Side-chain choices in a minibinder against an XRE family transcriptional regulator

How can one small protein match a surface that mixes oily, polar and charged groups? At this site on an XRE family transcriptional regulator, helices present a tyrosine, an isoleucine and a proline among serines and charges of both signs, while a loop adds a tryptophan and a phenylalanine. Covering nonpolar surface is generally favorable, but a polar group that loses its water needs a new partner.

The target sequence is: MTSATLTKTKGGNKMSKTPKKLKKYRIDAGLTIYSLAERMNVHPSTVSYWENDQKFPRRGKMEQLEDIFNVSWRELFDDLSEEEIKELEKRENTWFGRE

The starting binder, a helical protein of 87 residues, is: PSDREVVRRVLAKLRRFHGKDPRLQAIIRAYESGAISDERAFLAAAAFVGRQFPTLGRMFEPAFRGLSPSQKARKAKRRLVRIFGLQ

This is the structural model for those sequences.
Amino acid sequence: MTSATLTKTKGGNKMSKTPKKLKKYRIDAGLTIYSLAERMNVHPSTVSYWENDQKFPRRGKMEQLEDIFNVSWRELFDDLSEEEIKELEKRENTWFGRE
Amino acid sequence: PSDREVVRRVLAKLRRFHGKDPRLQAIIRAYESGAISDERAFLAAAAFVGRQFPTLGRMFEPAFRGLSPSQKARKAKRRLVRIFGLQ
Repeated sequence: MTSATLTKTKGGNKMSKTPKKLKKYRIDAGLTIYSLAERMNVHPSTVSYWENDQKFPRRGKMEQLEDIFNVSWRELFDDLSEEEIKELEKRENTWFGRE
Repeated sequence: PSDREVVRRVLAKLRRFHGKDPRLQAIIRAYESGAISDERAFLAAAAFVGRQFPTLGRMFEPAFRGLSPSQKARKAKRRLVRIFGLQ
């Protein structure tokens, strides 16, 4: 009866760790947390924090990300869907292989 | 590039970001003194990276199931090369 409405609200809710589309764009570009961090001149923990909505980049770093990926910050910091998260995990596993 | 050169590049990348971590310092010292082989250095570096970022660690663990030590080292090398963008 009253069960699902709160879970459908996505914008502006930062109560939980939520992966951002930045992760998708990074993986699509063939970059790892370490290689993006090097390119951005930040610690790899900072990239991880950005991708998991634990920190938000300052304006200058945001502009660098937009330039690297050629998309707006609104897209970069939109949430990944559960389907997208599962797809990215499959792609990373395939990329590393099992051999 | 030789395995020795690849190890040196991987450890240089790790030192850049984690140079004050005593576990990394121990790995570097052991490798530079000759106490561990290239293969063991790749495995130690992979374990270190996996400890820093559990997502990366999860990718290493399934890939290592059922492999010999030499096979694990070769796979660790390939993944570290990709992680650090080395050619």

Every effect described here rests on how a model rates a predicted interface, so structures and outcomes alike are computed rather than measured. Each trial makes one edit to the reference, meaning the best design so far, and is compared with it. An edit is carried forward only when it improves on the reference.

1. What does F84Y do in binder helix 5? Predicted affinity decreases sharply. In the reference, binder F84 rests against target Y34, whereas the variant cannot be placed on the target with confidence. Tyrosine adds only a hydroxyl, so this spot may have no room or partner for a polar group, though there is no reliable structure to confirm that.

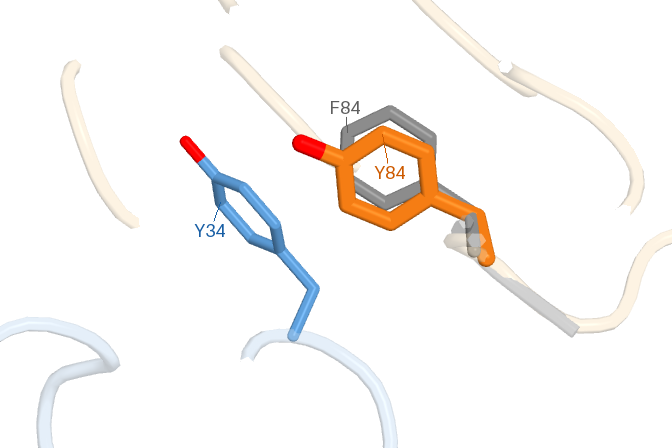
F84Y is shown beside target Y34 with the variant laid onto the earlier design's pose, the old side chain in gray, the new one in orange and the target in blue. Each close-up shows one of several predicted models, with close polar atoms joined by dashes; only those that persist from model to model count as bonds in the text.

2. How does M59K, in binder helix 4, fare? Computed binding goes down. Binder M59 lies against target E92 and F96, and with lysine the binding arrangement becomes uncertain. Although lysine could in principle pair with the glutamate, the result suggests that an uncharged chain is the better neighbor for the aromatic ring.

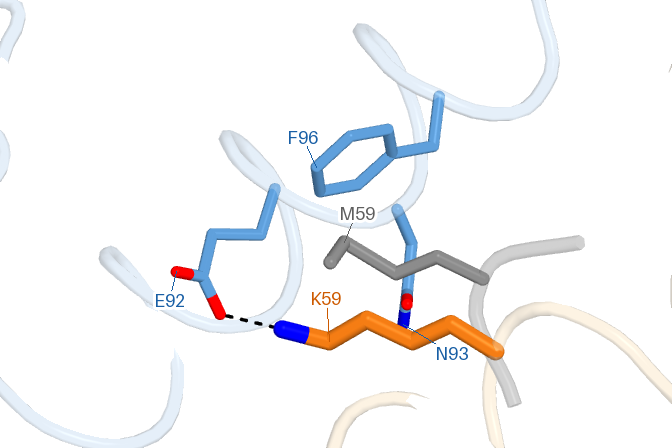
M59K is shown with target E92, N93 and F96.

3. What follows from H18M in binder helix 1? The edit is predicted to be strongly deleterious. Binder H18 both touches target Y34 and forms a hydrogen bond with it, while the variant yields no trustworthy placement. Methionine offers neither a flat ring nor comparable hydrogen bonding, and either loss could matter.

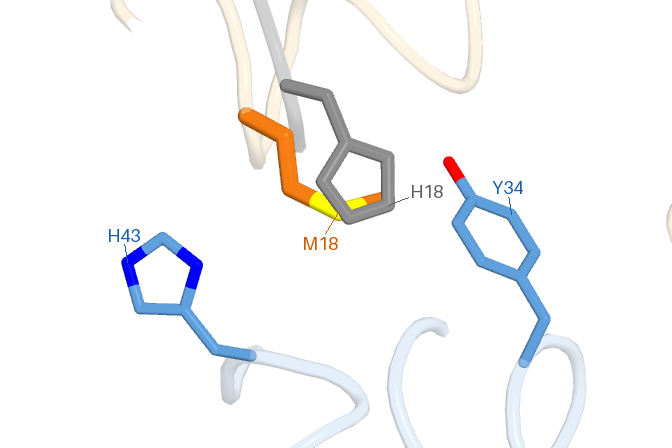
H18M is shown with target Y34 and H43.

4. What happens with T55E in binder helix 4? Predicted affinity increases, and this variant becomes the reference. Binder T55 has no consistent contact with the target, but glutamate reaches target K23 and R26 and forms salt bridges with them. It also comes near the acidic target residues E51 and E92, so the new attraction apparently outweighs any repulsion.

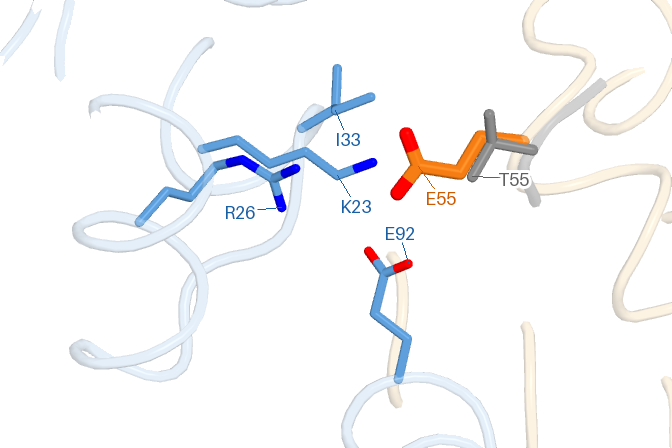
T55E is shown with target K23, R26, I33 and E92.

5. How does the design respond to K13N in binder helix 1? Predicted affinity is lower. Binder K13 forms a salt bridge with target E38, which asparagine only grazes. The replacement is both shorter and uncharged, so losing the ion pair is the likely cost.

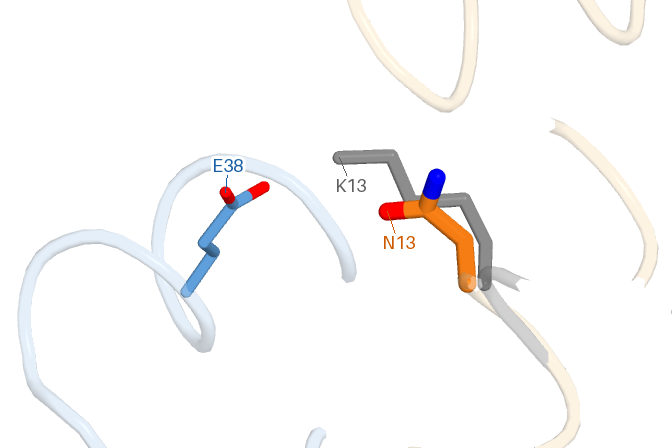
K13N is shown with target E38.

6. What is the effect of L14F, also in binder helix 1? It is predicted to be deleterious. Binder L14 makes glancing contact with target Y34, and the larger phenylalanine makes no lasting contact at all. So small a difference hardly explains the result, although the ring might disturb the binder's own packing.

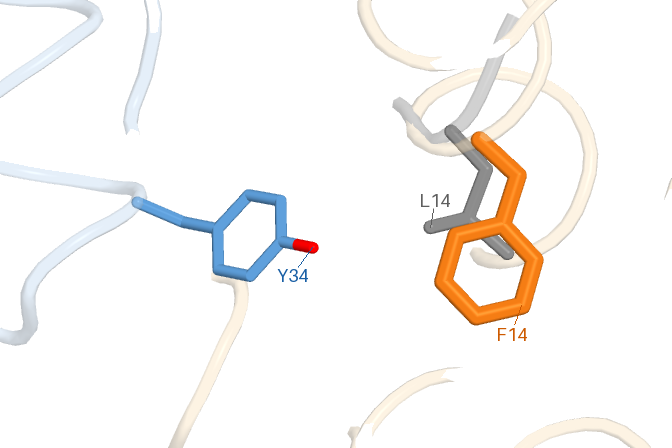
L14F is shown with target Y34.

7. What does L56Y do in binder helix 4? Computed binding goes up, and the edit joins T55E in the reference. Leucine contacts target Y34 alone. Tyrosine keeps that contact, extends over target I33 and makes a hydrogen bond to the I33 backbone. A ring tipped with a hydroxyl seems well suited to a place where nonpolar side chains lie beside an available backbone group.

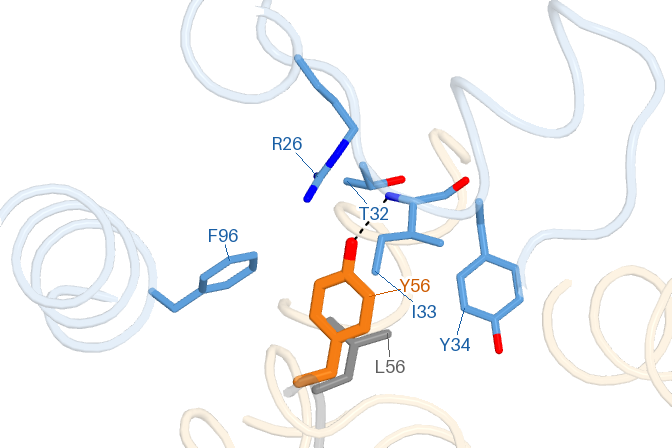
L56Y is shown with target R26, T32, I33, Y34 and F96.

8. How does Y56I compare at the same position? Predicted affinity decreases. Isoleucine still meets target Y34 but gives up both the packing and the hydrogen bond with target I33. Elsewhere, binder R82 gains a hydrogen bond to the backbone of target F96, and binder R58 no longer sits near the positive target K23. These changes apparently cannot make up for the tyrosine's reach.

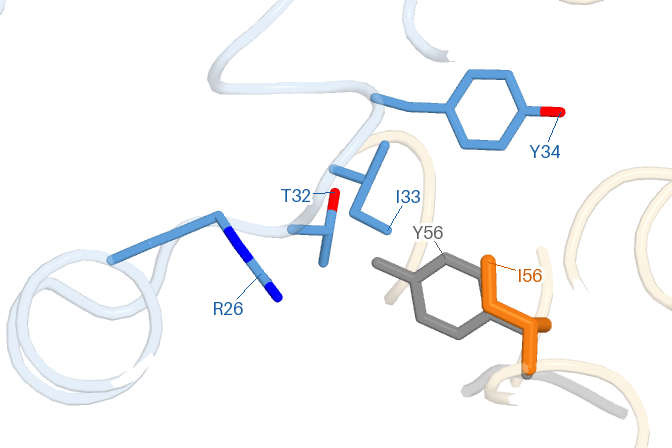
Y56I is shown with target R26, T32, I33 and Y34.

9. What about Y56E? Computed binding goes down steeply. Glutamate only brushes target I33, losing the tyrosine's hydrogen bond and its contact with target Y34. Binder E55 also loses its salt bridge to target R26, and binder R78 parts from target E99. A carboxylate is probably a poor cover for this nonpolar patch, especially next to the negative charge of binder E55.

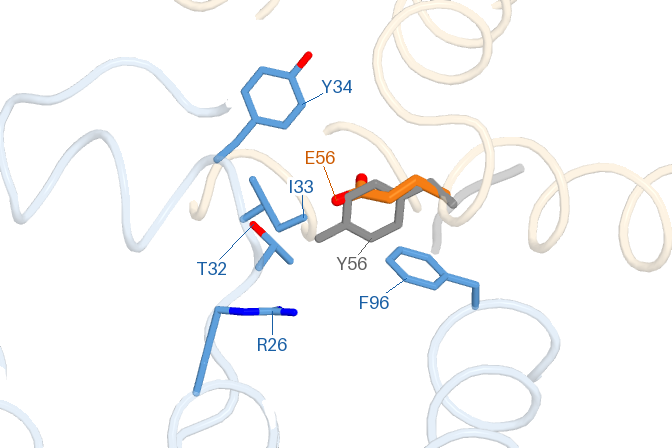
Y56E is shown with target R26, T32, I33, Y34 and F96.

10. What comes of R79D in binder helix 5? The edit is predicted to be neutral, so the reference keeps R79. Arginine leans on target F96 and hydrogen bonds to its backbone. Aspartate retains the contact without the bond, while binder K75 picks up a hydrogen bond to the same residue's backbone. Tolerance of a charge reversal suggests that position 79 does not need to be positive.

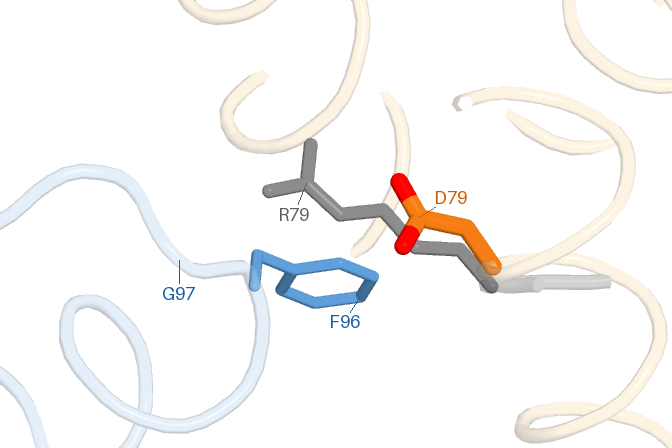
R79D is shown with target F96 and G97.

11. How does F53D, in the binder loop before helix 4, turn out? Predicted affinity is much lower. Binder F53 spreads across target I33, Y34, P44, S45 and S48, whereas aspartate offers just a hydrogen bond to S48. Binder F17 gains contact with target A37, but trading a broad nonpolar face for a small charged group appears far too costly.

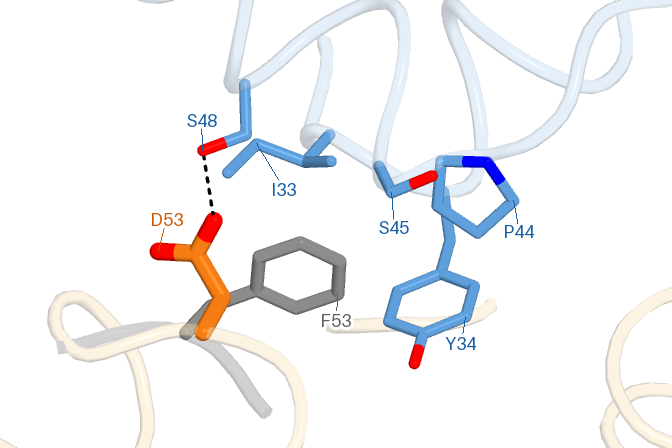
F53D is shown with target I33, Y34, P44, S45 and S48.

12. What does F53M do there? Computed binding is about the same, and F53 stays. Methionine keeps the contacts with target I33, Y34 and P44, though not those with the serines. Binder E55 meanwhile exchanges its salt bridges for contact with target I33 and a hydrogen bond to target S48. Covering the nonpolar part of the patch may be the main job of position 53, although the shift at E55 complicates that reading.

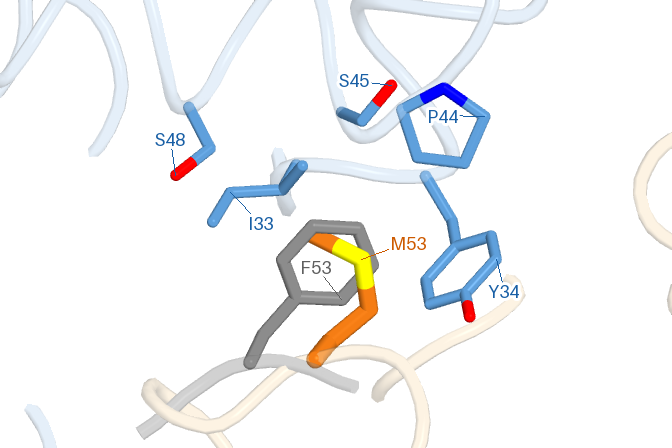
F53M is shown with target I33, Y34, P44, S45 and S48.

13. What is the result of R82Y in binder helix 5? Predicted affinity is essentially unchanged, and the edit is not kept. Arginine lies along target W95 and pairs with target E99. Tyrosine preserves the W95 contact and adds one with target T32, but the salt bridge goes, as does the contact of binder M59 with target E92. The gains and losses plausibly cancel.

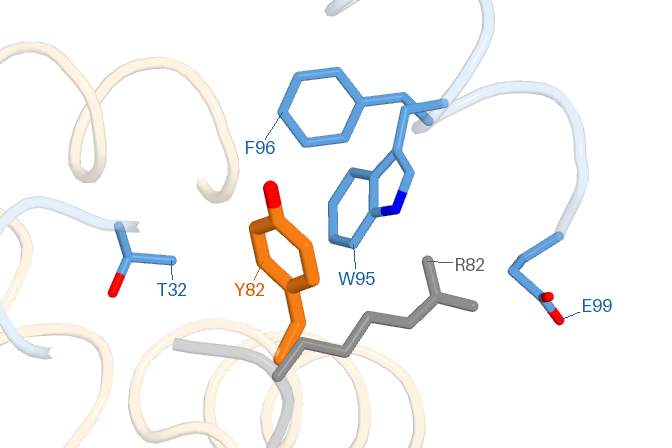
R82Y is shown with target T32, W95, F96 and E99.

14. How does R79M fare in the same helix? It is predicted to be beneficial and enters the reference alongside T55E and L56Y. Methionine stays against target F96 but lacks arginine's hydrogen bond to the backbone, and no new contact accounts for the gain. Since arginine and aspartate perform alike here, an uncharged chain may simply be easier to strip of water beside the aromatic ring.

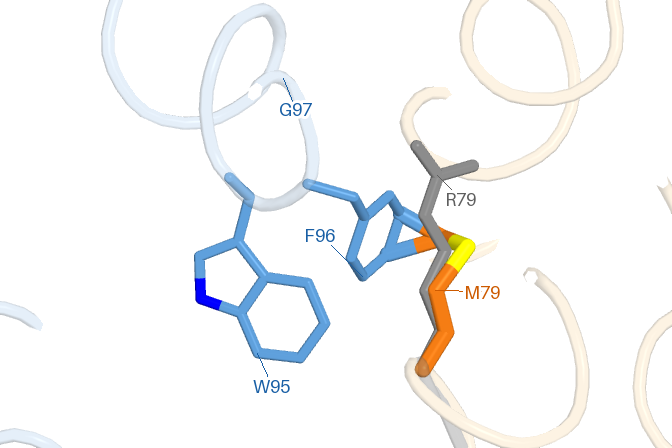
R79M is shown with target W95, F96 and G97.

15. What does F53D do now that the binder carries M79? Predicted affinity again decreases greatly. The ring's broad footprint shrinks to a faint touch on target I33. Binder H18 also stops packing against target Y34, and binder E55 loses its salt bridge to target R26, although binder K75 gains a hydrogen bond to the backbone of target G97. The details differ from trial 11, but both results point to a need for nonpolar bulk.

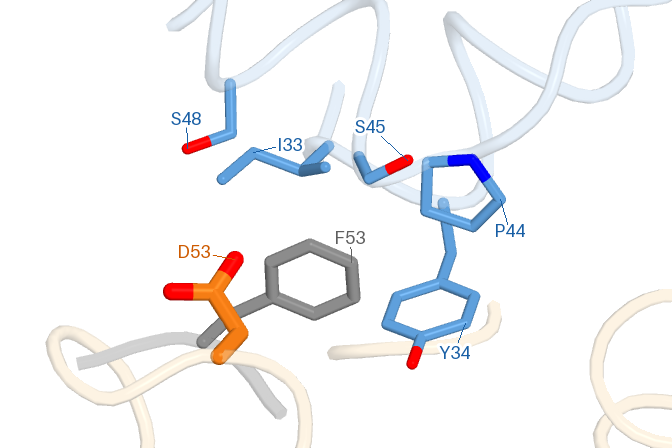
F53D is shown with target I33, Y34, P44, S45 and S48.

16. What happens with F42L in binder helix 3? Computed binding holds about level, and the reference stands. Neither side chain engages the target consistently. Target Y34 gains contact with binder L14 and loses its packing with binder H18, which suggests a small rearrangement with little net effect.

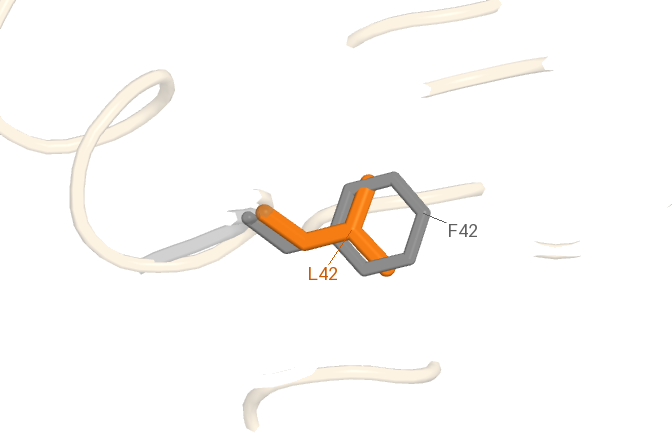
F42L is shown with no target residue close enough to be drawn.

17. How does Y56I behave in the present reference? It is predicted to be deleterious, as in trial 8. Isoleucine again keeps target Y34 and loses target I33. This time binder F53 also leaves I33 and binder E55 loses its salt bridge to target R26, while binder R82 gains a hydrogen bond to the backbone of target G30. The loss common to both trials is the tyrosine's hold on I33, making it the likeliest cause.

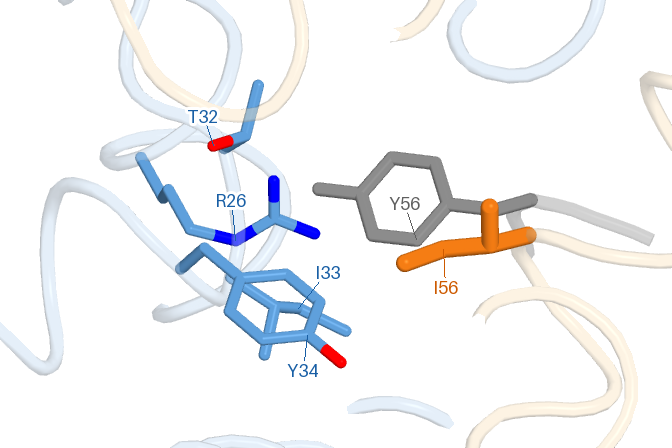
Y56I is shown with target R26, T32, I33 and Y34.

18. What follows from F53H in the binder loop? Computed binding goes down. Histidine contacts target Y34 and P44 and adds a hydrogen bond to Y34, but no longer covers target I33, S45 or S48. Given that methionine is tolerated here and aspartate does very poorly, nonpolar character seems to matter more than having a ring.

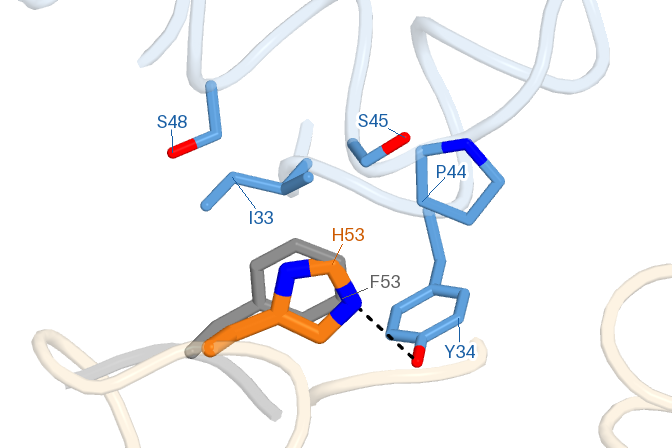
F53H is shown with target I33, Y34, P44, S45 and S48.

19. What is the effect of Q52R in binder helix 3? It is predicted to be neutral and is not carried forward. Glutamine skims target Y34, while arginine makes equally light contact with target H43 and S45. The added charge finds no salt bridge, which is consistent with a position at the margin of the interface.

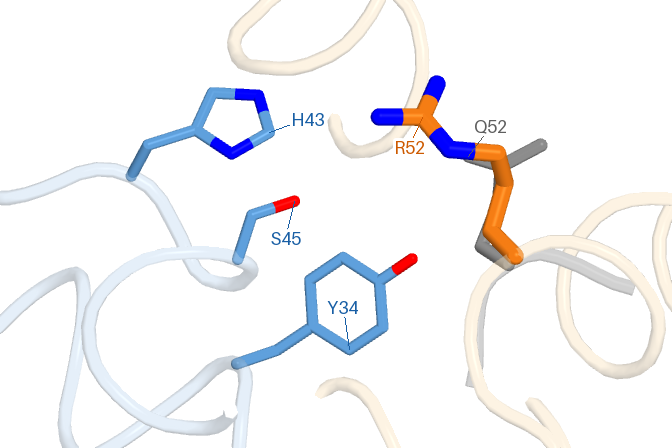
Q52R is shown with target Y34, H43 and S45.

The best design overall carries T55E, L56Y and R79M. Its interface is modelled with confidence, and its predicted affinity is far higher than that of the starting binder.

Its sequence is: PSDREVVRRVLAKLRRFHGKDPRLQAIIRAYESGAISDERAFLAAAAFVGRQFPEYGRMFEPAFRGLSPSQKARKAKRMLVRIFGLQ

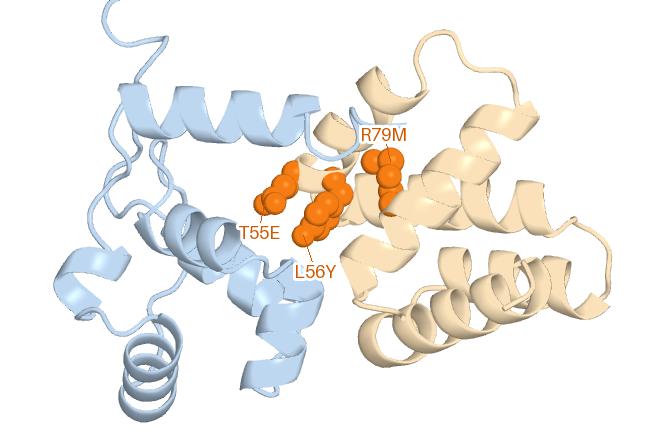
The whole final complex is shown with the target in pale blue, the binder in pale orange and the side chains changed by T55E, L56Y and R79M as orange spheres.

The predictions favor a binder that surrounds target Y34 and covers the neighboring I33 and P44. Binder position 53 calls for a large nonpolar side chain, either phenylalanine or methionine. Position 56 does best with tyrosine, which combines packing with a hydrogen bond to the target backbone. Binder H18 and F84 also meet Y34 and are worth keeping. Binder F17 and I83 complete the modelled cluster, though no trial tests them.

Around this center, the predictions favor complementary charges, with lysine at binder position 13 facing target E38 and glutamate at position 55 facing target R26. Beside target F96, they prefer methionine at binder positions 59 and 79. Binder positions 42, 52 and 82 each tolerate the one alternative tried.

The changes to avoid most, judging by computed binding, are an acidic side chain at binder position 53 or 56, an added hydroxyl at 84 and methionine at 18. Smaller predicted penalties follow from histidine at 53, isoleucine at 56, lysine at 59, asparagine at 13 and phenylalanine at 14. In the central patch, the predictions reward a hydrogen bond that comes with added nonpolar contact and disfavor one gained at its expense.